Nanobody designs against Clostridial alpha-ribazole phosphatase

Target, alpha-ribazole phosphatase from Clostridia: MRLIMIRHGETDWNKKQLFQGHSDIPLNALGREQAVRAAEHLAGEVLDAIYCSDLSRARETASILAQGRSLTPIPDSRLREINFGAWEGMDFTKIYDQYPKEFEAWYKDTGKRAVPGGESLEQVNGRVLSFIREIHAKYQEGTVAAVTHGGVIKGLLMISFGTSALWKQEISPGSLTYFLVEKGDLLPLQVNVLGE

Starting nanobody, numbered sequentially along the chain: QVQLQESGGGLVQAGGSLRLSCAASGNTDRFNGPGWYRQAPGKEREFVAAIIALGGTSYADSVKGRFTISRDNAKNTVYLQMNSLKPEDTAVYYCASIFRDYWGQGTQVTVSS

All structures here were computed, and each change in binding reflects a model's judgment of the interface rather than a measurement.

Design 1. F31→L changed a CDR1 residue that only grazed target W167. Predicted affinity was essentially unchanged, and the starting nanobody remained the current lead. The leucine rested against W167, but the closer contact brought no benefit, which suggests that little depended on an aromatic ring here.

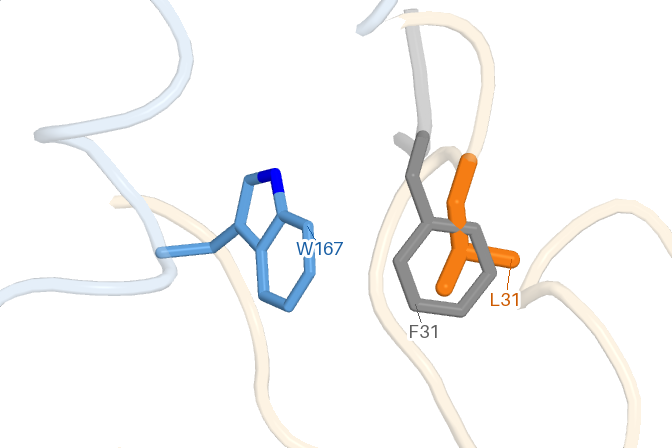
F31→L beside target W167, with the old side chain in gray, the new one in orange and target residues in blue. These views use one predicted model apiece and draw its polar contacts as dashes; a bond that most other predictions lack is treated as absent in the text.

Design 2. L54→D replaced a CDR2 leucine that lay against target F84, W106, T110 and K154. Predicted affinity fell sharply, and the mutation was dropped. The model could no longer place the nanobody reliably. Burying a carboxylate among aromatic rings probably cost more than pairing with K154 could repay.

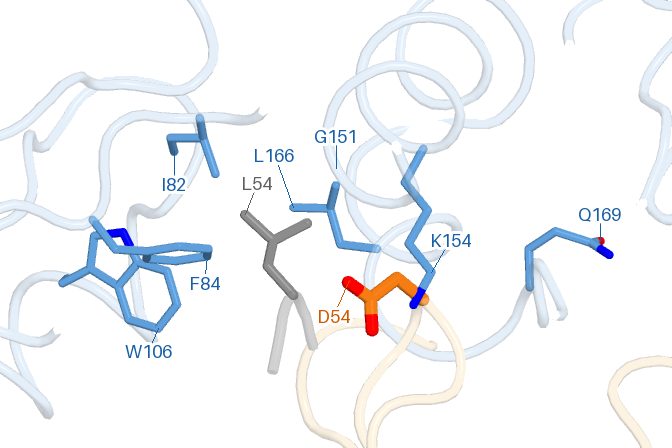
L54→D laid onto the earlier pose, among target I82, F84, W106, G151, K154, L166 and Q169.

Design 3. S58→V altered a CDR2 serine in contact with target F92. The design ranked worse than the current lead and was set aside. Its binding mode was uncertain, so the cause is too, though a branched side chain may have been awkward so close to the ring.

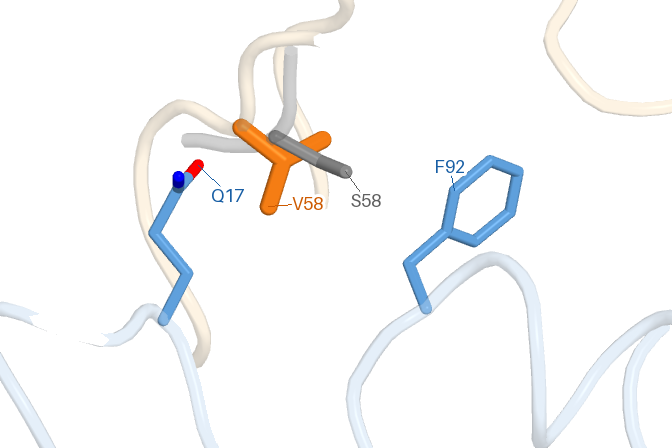
S58→V near target Q17 and F92.

Design 4. Y59→I removed a CDR2 tyrosine that leaned on target Q17 and hydrogen-bonded to it through its own backbone. The modelled interface held level, leaving the current lead in place. Isoleucine kept the hydrogen bond and gave up the side-chain contact, so the backbone was probably what mattered.

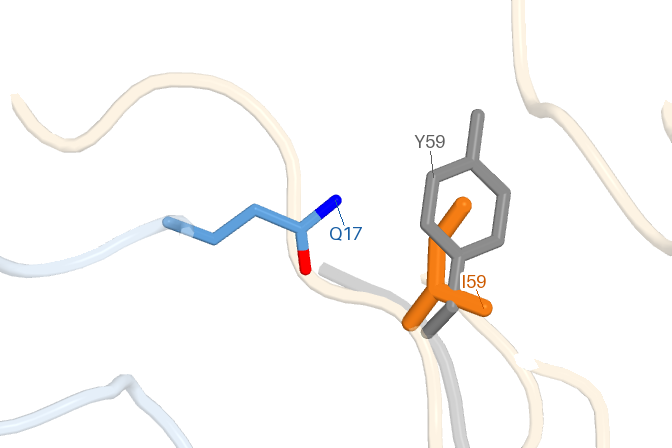
Y59→I beside target Q17.

Design 5. T28→I changed a CDR1 threonine that made only glancing contact with target K168. Predicted affinity fell, and threonine was retained. No dependable pose emerged. So faint an original contact does not explain the loss, although the hydroxyl may have helped shape the loop.

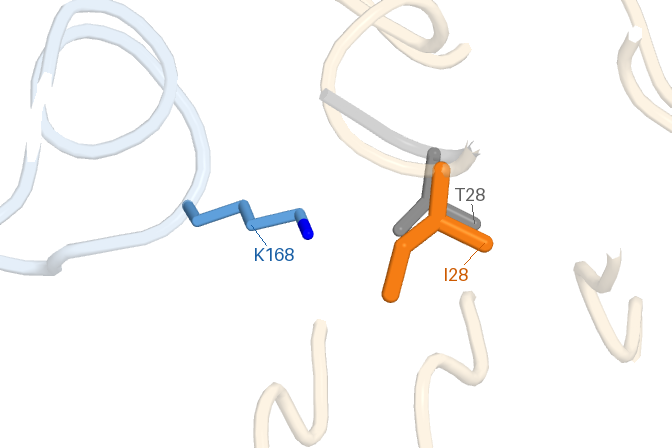
T28→I laid onto the earlier pose, near target K168.

Design 6. I98→W was made in CDR3, where the isoleucine sat against target F92 and Y107. The modelled interface deteriorated severely, and the mutation was discarded. The nanobody no longer had a well-defined placement, most likely because an indole was too large for the space between these aromatic side chains.

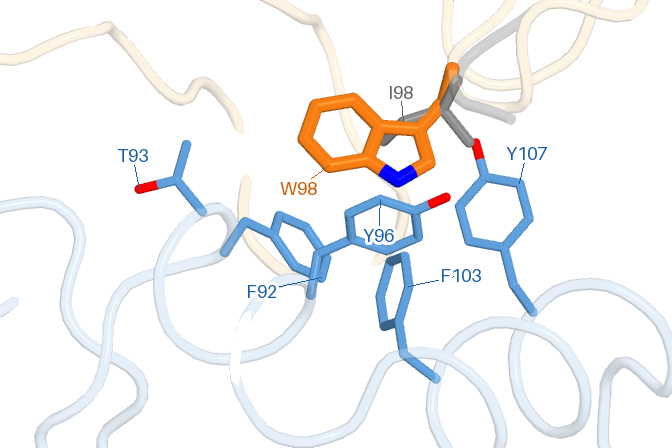
I98→W among target F92, T93, Y96, F103 and Y107.

Design 7. G33→L added a side chain to a CDR1 glycine that just brushed target Y107 and W167. This design ranked worse and was not kept. With its pose unresolved, the reason is a guess: a side chain may have crowded the two rings or disturbed a backbone shape that glycine allowed.

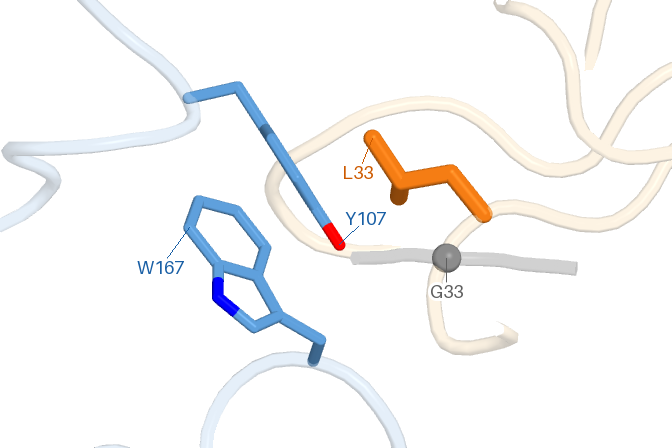
G33→L near target Y107 and W167.

Design 8. A53→S put a hydroxyl on a CDR2 alanine that nestled against target Y107 and L166, with its backbone hydrogen-bonded to Y107 and K154. Predicted affinity fell, so alanine stayed. The model did not settle on a binding mode. Plausibly, this snug, largely nonpolar spot offered the hydroxyl no partner to replace the water it shed.

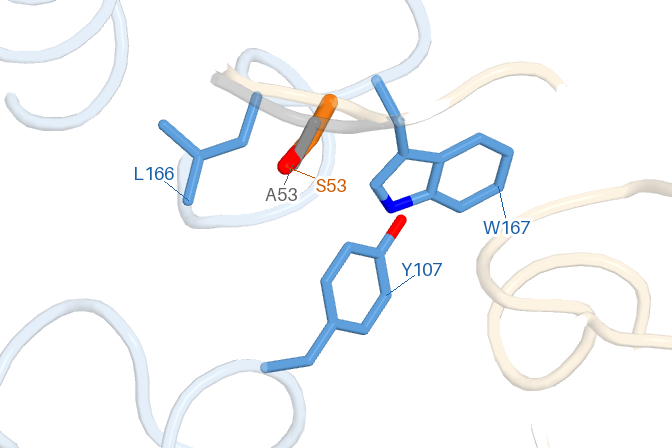
A53→S near target Y107, L166 and W167.

Design 9. Y59→L returned to the tyrosine whose side chain and backbone both engaged target Q17. It ranked about level with the current lead, which stood. Like isoleucine, leucine preserved only the backbone hydrogen bond, further evidence that the ring was dispensable.

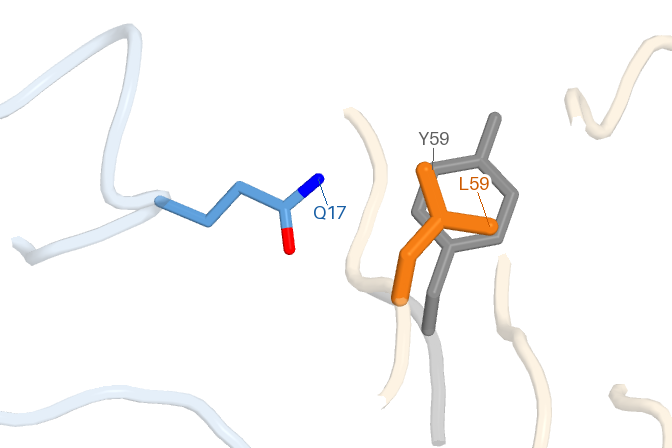
Y59→L beside target Q17.

Design 10. I52→V trimmed one carbon from a CDR2 residue resting on target F92. Predicted affinity dropped steeply, and the mutation was abandoned. The variant could not be positioned with any certainty. Isoleucine's extra reach may have been needed to fill the space beside F92, though that contact alone hardly accounts for so large a loss.

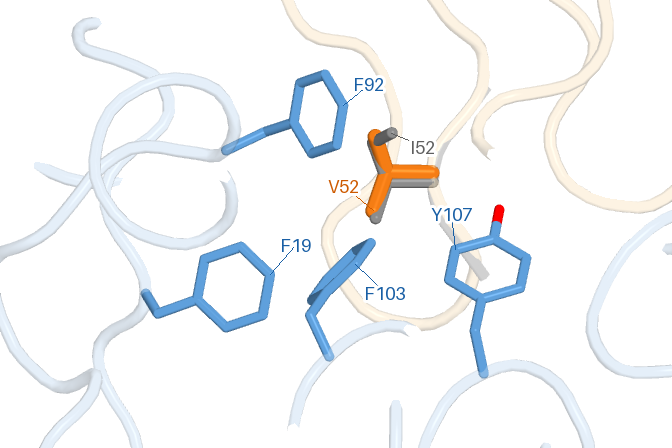
I52→V among target F19, F92, F103 and Y107.

Design 11. G55→Q gave a side chain to a CDR2 glycine that had only skimmed target F19. The modelled interface improved, and this design became the current lead. The glutamine lay against F19 and hydrogen-bonded to the backbone of target Q17 and L18. Elsewhere, binder L54 formed a backbone-to-backbone hydrogen bond with target L166 and binder R100 reached target Y96, while binder S58 left target F92. Glutamine probably suited this loop because its stem could cover the ring while its amide met exposed backbone.

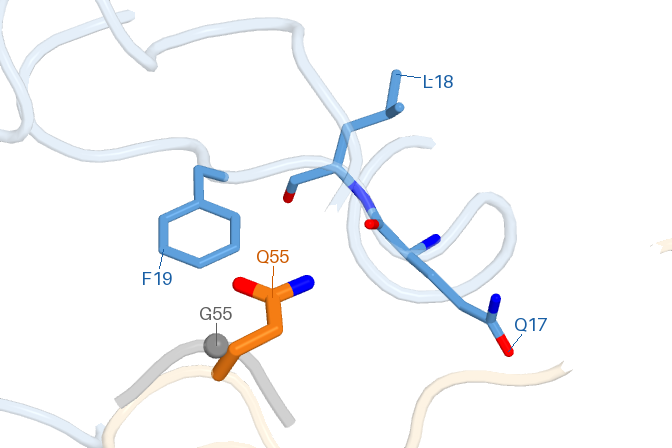
G55→Q beside target Q17, L18 and F19.

Design 12. G33→R, built on the lead carrying Q55, revisited the glycine at the fringe of target Y107 and W167. Predicted affinity fell, and glycine was kept. The arginine contacted both rings and hydrogen-bonded to the Y107 backbone, and the backbone of binder I51 also bonded to Y107. However, binder N32 lost its contact with Y107, and the recently gained links from L54 to target L166 and from R100 to target Y96 disappeared. Taken with the leucine result, this suggests that bulk at position 33 unsettled its neighbors.

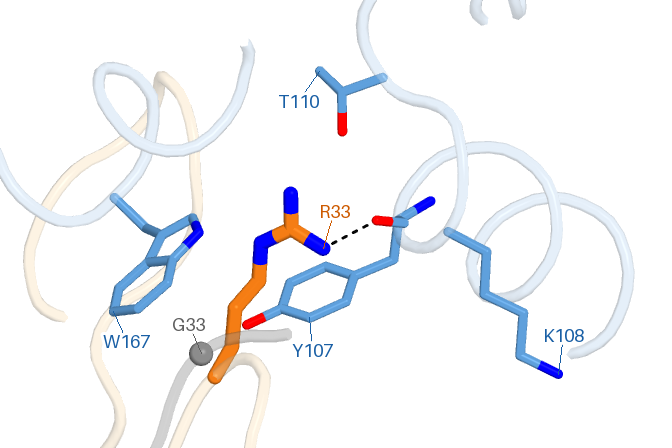
G33→R among target Y107, K108, T110 and W167.

Design 13. I98→L reshaped the CDR3 residue that by then touched target F92, F103 and Y107. The ranking scarcely moved, and the current lead was unchanged. Leucine kept F92 and Y107 but not F103. Binder I52 gained contact with target Y107 and binder S58 with target F92, while binder D61 came near the like-charged target D91. Links were lost from binder Q55 to target L18, from F99 to target K108 and from R100 to target Y96. These shifts apparently canceled out, and a residue of isoleucine's size fitted where tryptophan had not.

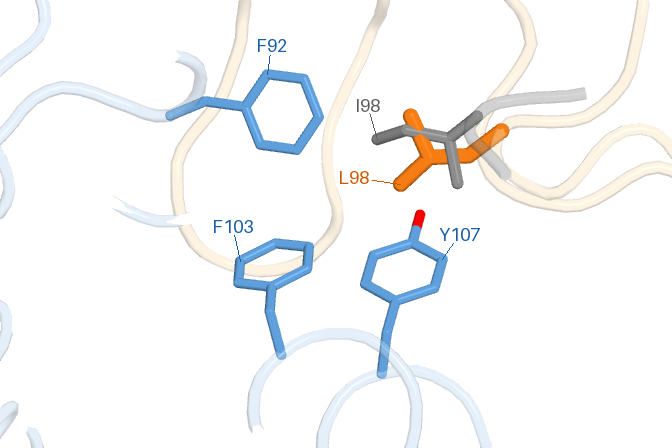
I98→L among target F92, F103 and Y107.

Design 14. Y59→M placed a flexible side chain where tyrosine lay against target Q17 and bonded to it through the backbone. Predicted affinity held steady, and the mutation was not adopted. Methionine kept both interactions, and the backbone of binder T57 also bonded to Q17. All the replacements at position 59 had preserved its backbone hydrogen bond, which likely explains their similar outcomes.

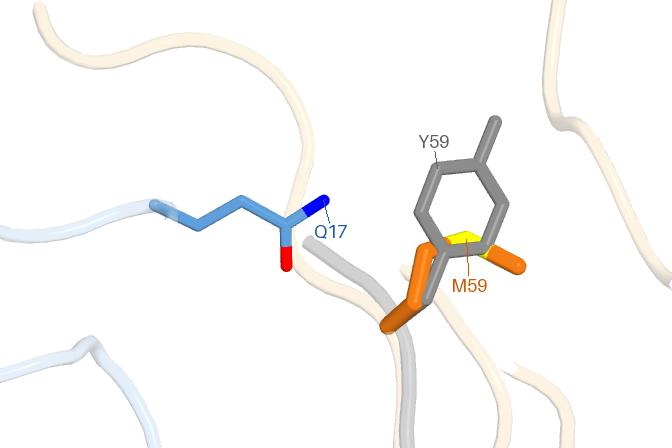
Y59→M beside target Q17.

Design 15. I98→V shortened the isoleucine set against target F92, F103 and Y107. The modelled interface was neither better nor worse, so isoleucine remained. Valine, like leucine, held F92 and Y107 while losing F103. The site seemed to accept modest aliphatic residues without needing that extra contact.

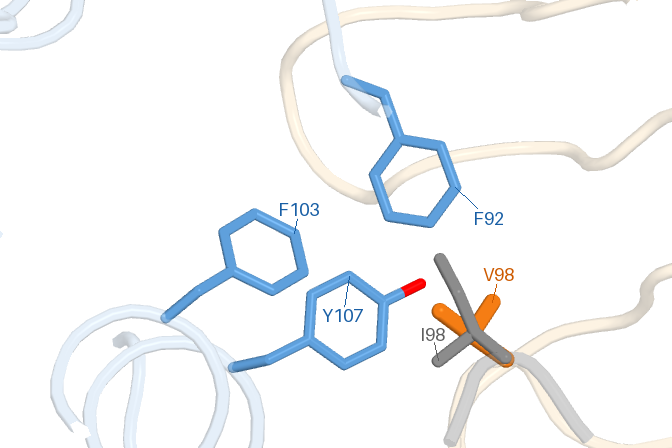
I98→V among target F92, F103 and Y107.

Design 16. F31→I again replaced the CDR1 phenylalanine at the edge of target W167. It ranked alongside the current lead without displacing it. Isoleucine lay against W167 and hydrogen-bonded to it through the backbone, while binder L54 lost contact with target L121. As with leucine, a closer approach to W167 from this position gave no net gain.

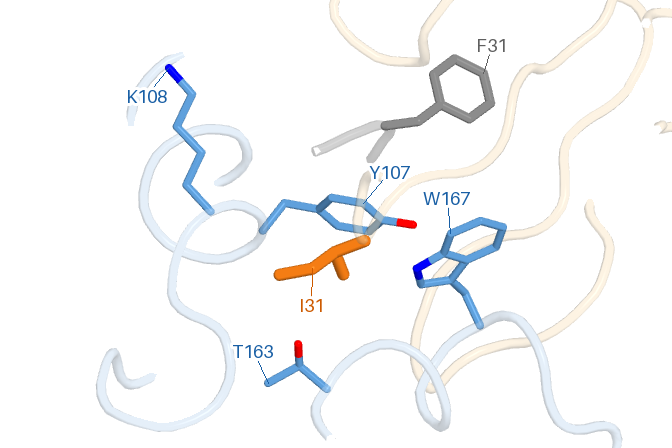
F31→I with the earlier binder laid onto the new pose, near target Y107, K108, T163 and W167.

Design 17. R30→L changed a CDR1 arginine that had no persistent contact with the target. Predicted affinity rose, and the design took over as the current lead, carrying L30 and Q55. The leucine made no lasting contact either. Binder S58 regained target F92, but the hydrogen bonds from binder L54 to target L166 and from Q55 to target L18 were lost, as was R100's contact with target Y96. The contacts do not explain the gain. A change in loop shape, or less positive charge near a lysine-rich surface, may have contributed.

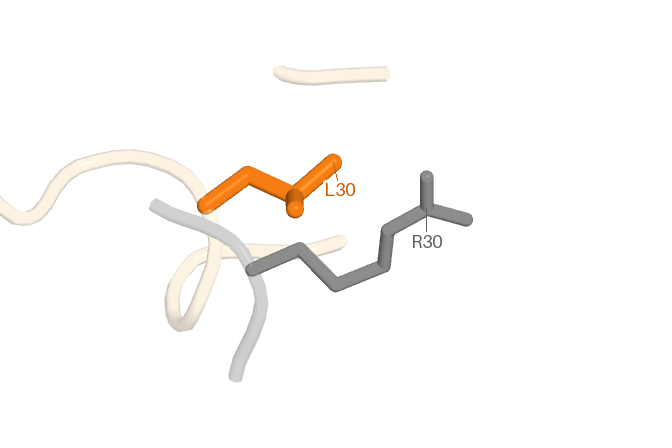
R30→L, with no target residue close enough to be drawn.

Design 18. F99→L replaced a CDR3 phenylalanine spread across target Y96, F103, E104 and Y107. The design ranked better and became the current lead. Leucine kept F103, E104 and Y107, and exchanged Y96 for target K108. Binder F31, P34 and I51 all came to rest on target W167. Meanwhile, binder N32 left W167, binder L54 lost its side-chain contact with target K154, and a salt bridge between binder D29 and target K168 broke. The smaller side chain may have let the nanobody settle more closely around W167.

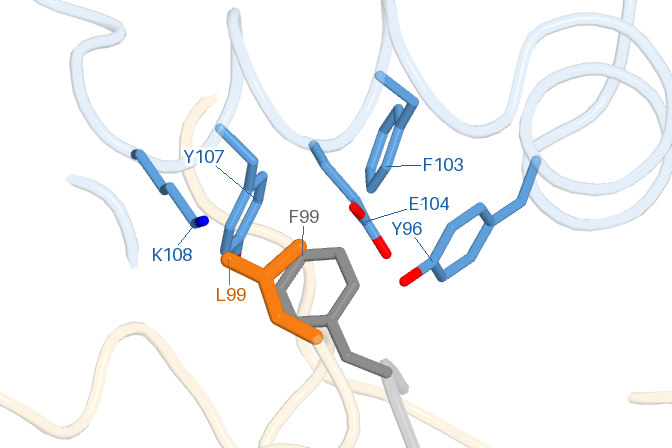
F99→L among target Y96, F103, E104, Y107 and K108.

The best design overall combined R30→L + G55→Q + F99→L. It ranked far better than the starting nanobody, and its interface was modelled with confidence.

Final nanobody: QVQLQESGGGLVQAGGSLRLSCAASGNTDLFNGPGWYRQAPGKEREFVAAIIALQGTSYADSVKGRFTISRDNAKNTVYLQMNSLKPEDTAVYYCASILRDYWGQGTQVTVSS

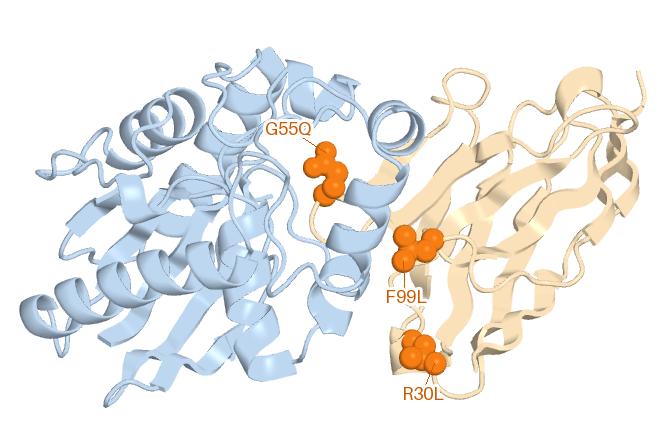
The whole final complex, with the target in pale blue, the nanobody in pale orange and the side chains that differ from the start as orange spheres.

The predictions favor a binder that meets this target's aromatic surface with closely fitted aliphatic side chains, and CDR2 appears the most demanding region. Leucine at binder position 54 sat among target I82, F84, W106, L121 and G151, with backbone hydrogen bonds to K154 and L166. Position 53 favored a small nonpolar residue against target Y107 and L166, and position 52 favored isoleucine over valine against target F92. Glutamine at 55 suited the target loop at Q17 to F19, although only its contact with F19 persisted in the final model.

In CDR3, the predictions favor isoleucine, leucine or valine at 98, beside target F92 and Y107, and leucine over phenylalanine at 99, along target F103, E104, Y107 and K108. In CDR1, leucine was preferred to arginine at 30 despite making no steady contact. Positions 31 and 59 accepted each hydrophobic replacement tried. Other contacts were never tested by mutation and are reasonable to preserve: binder N32 with target Y107, P34 and I51 with target W167, framework F47 with target F92 and T93, and framework R71 and N73 with the target backbone around W167 and K168.

The predictions argue most strongly against a negative charge at binder position 54, a large ring at 98 and a shorter side chain at 52. They also disfavor bulk at 33, a hydroxyl at 53, valine at 58 and isoleucine at 28.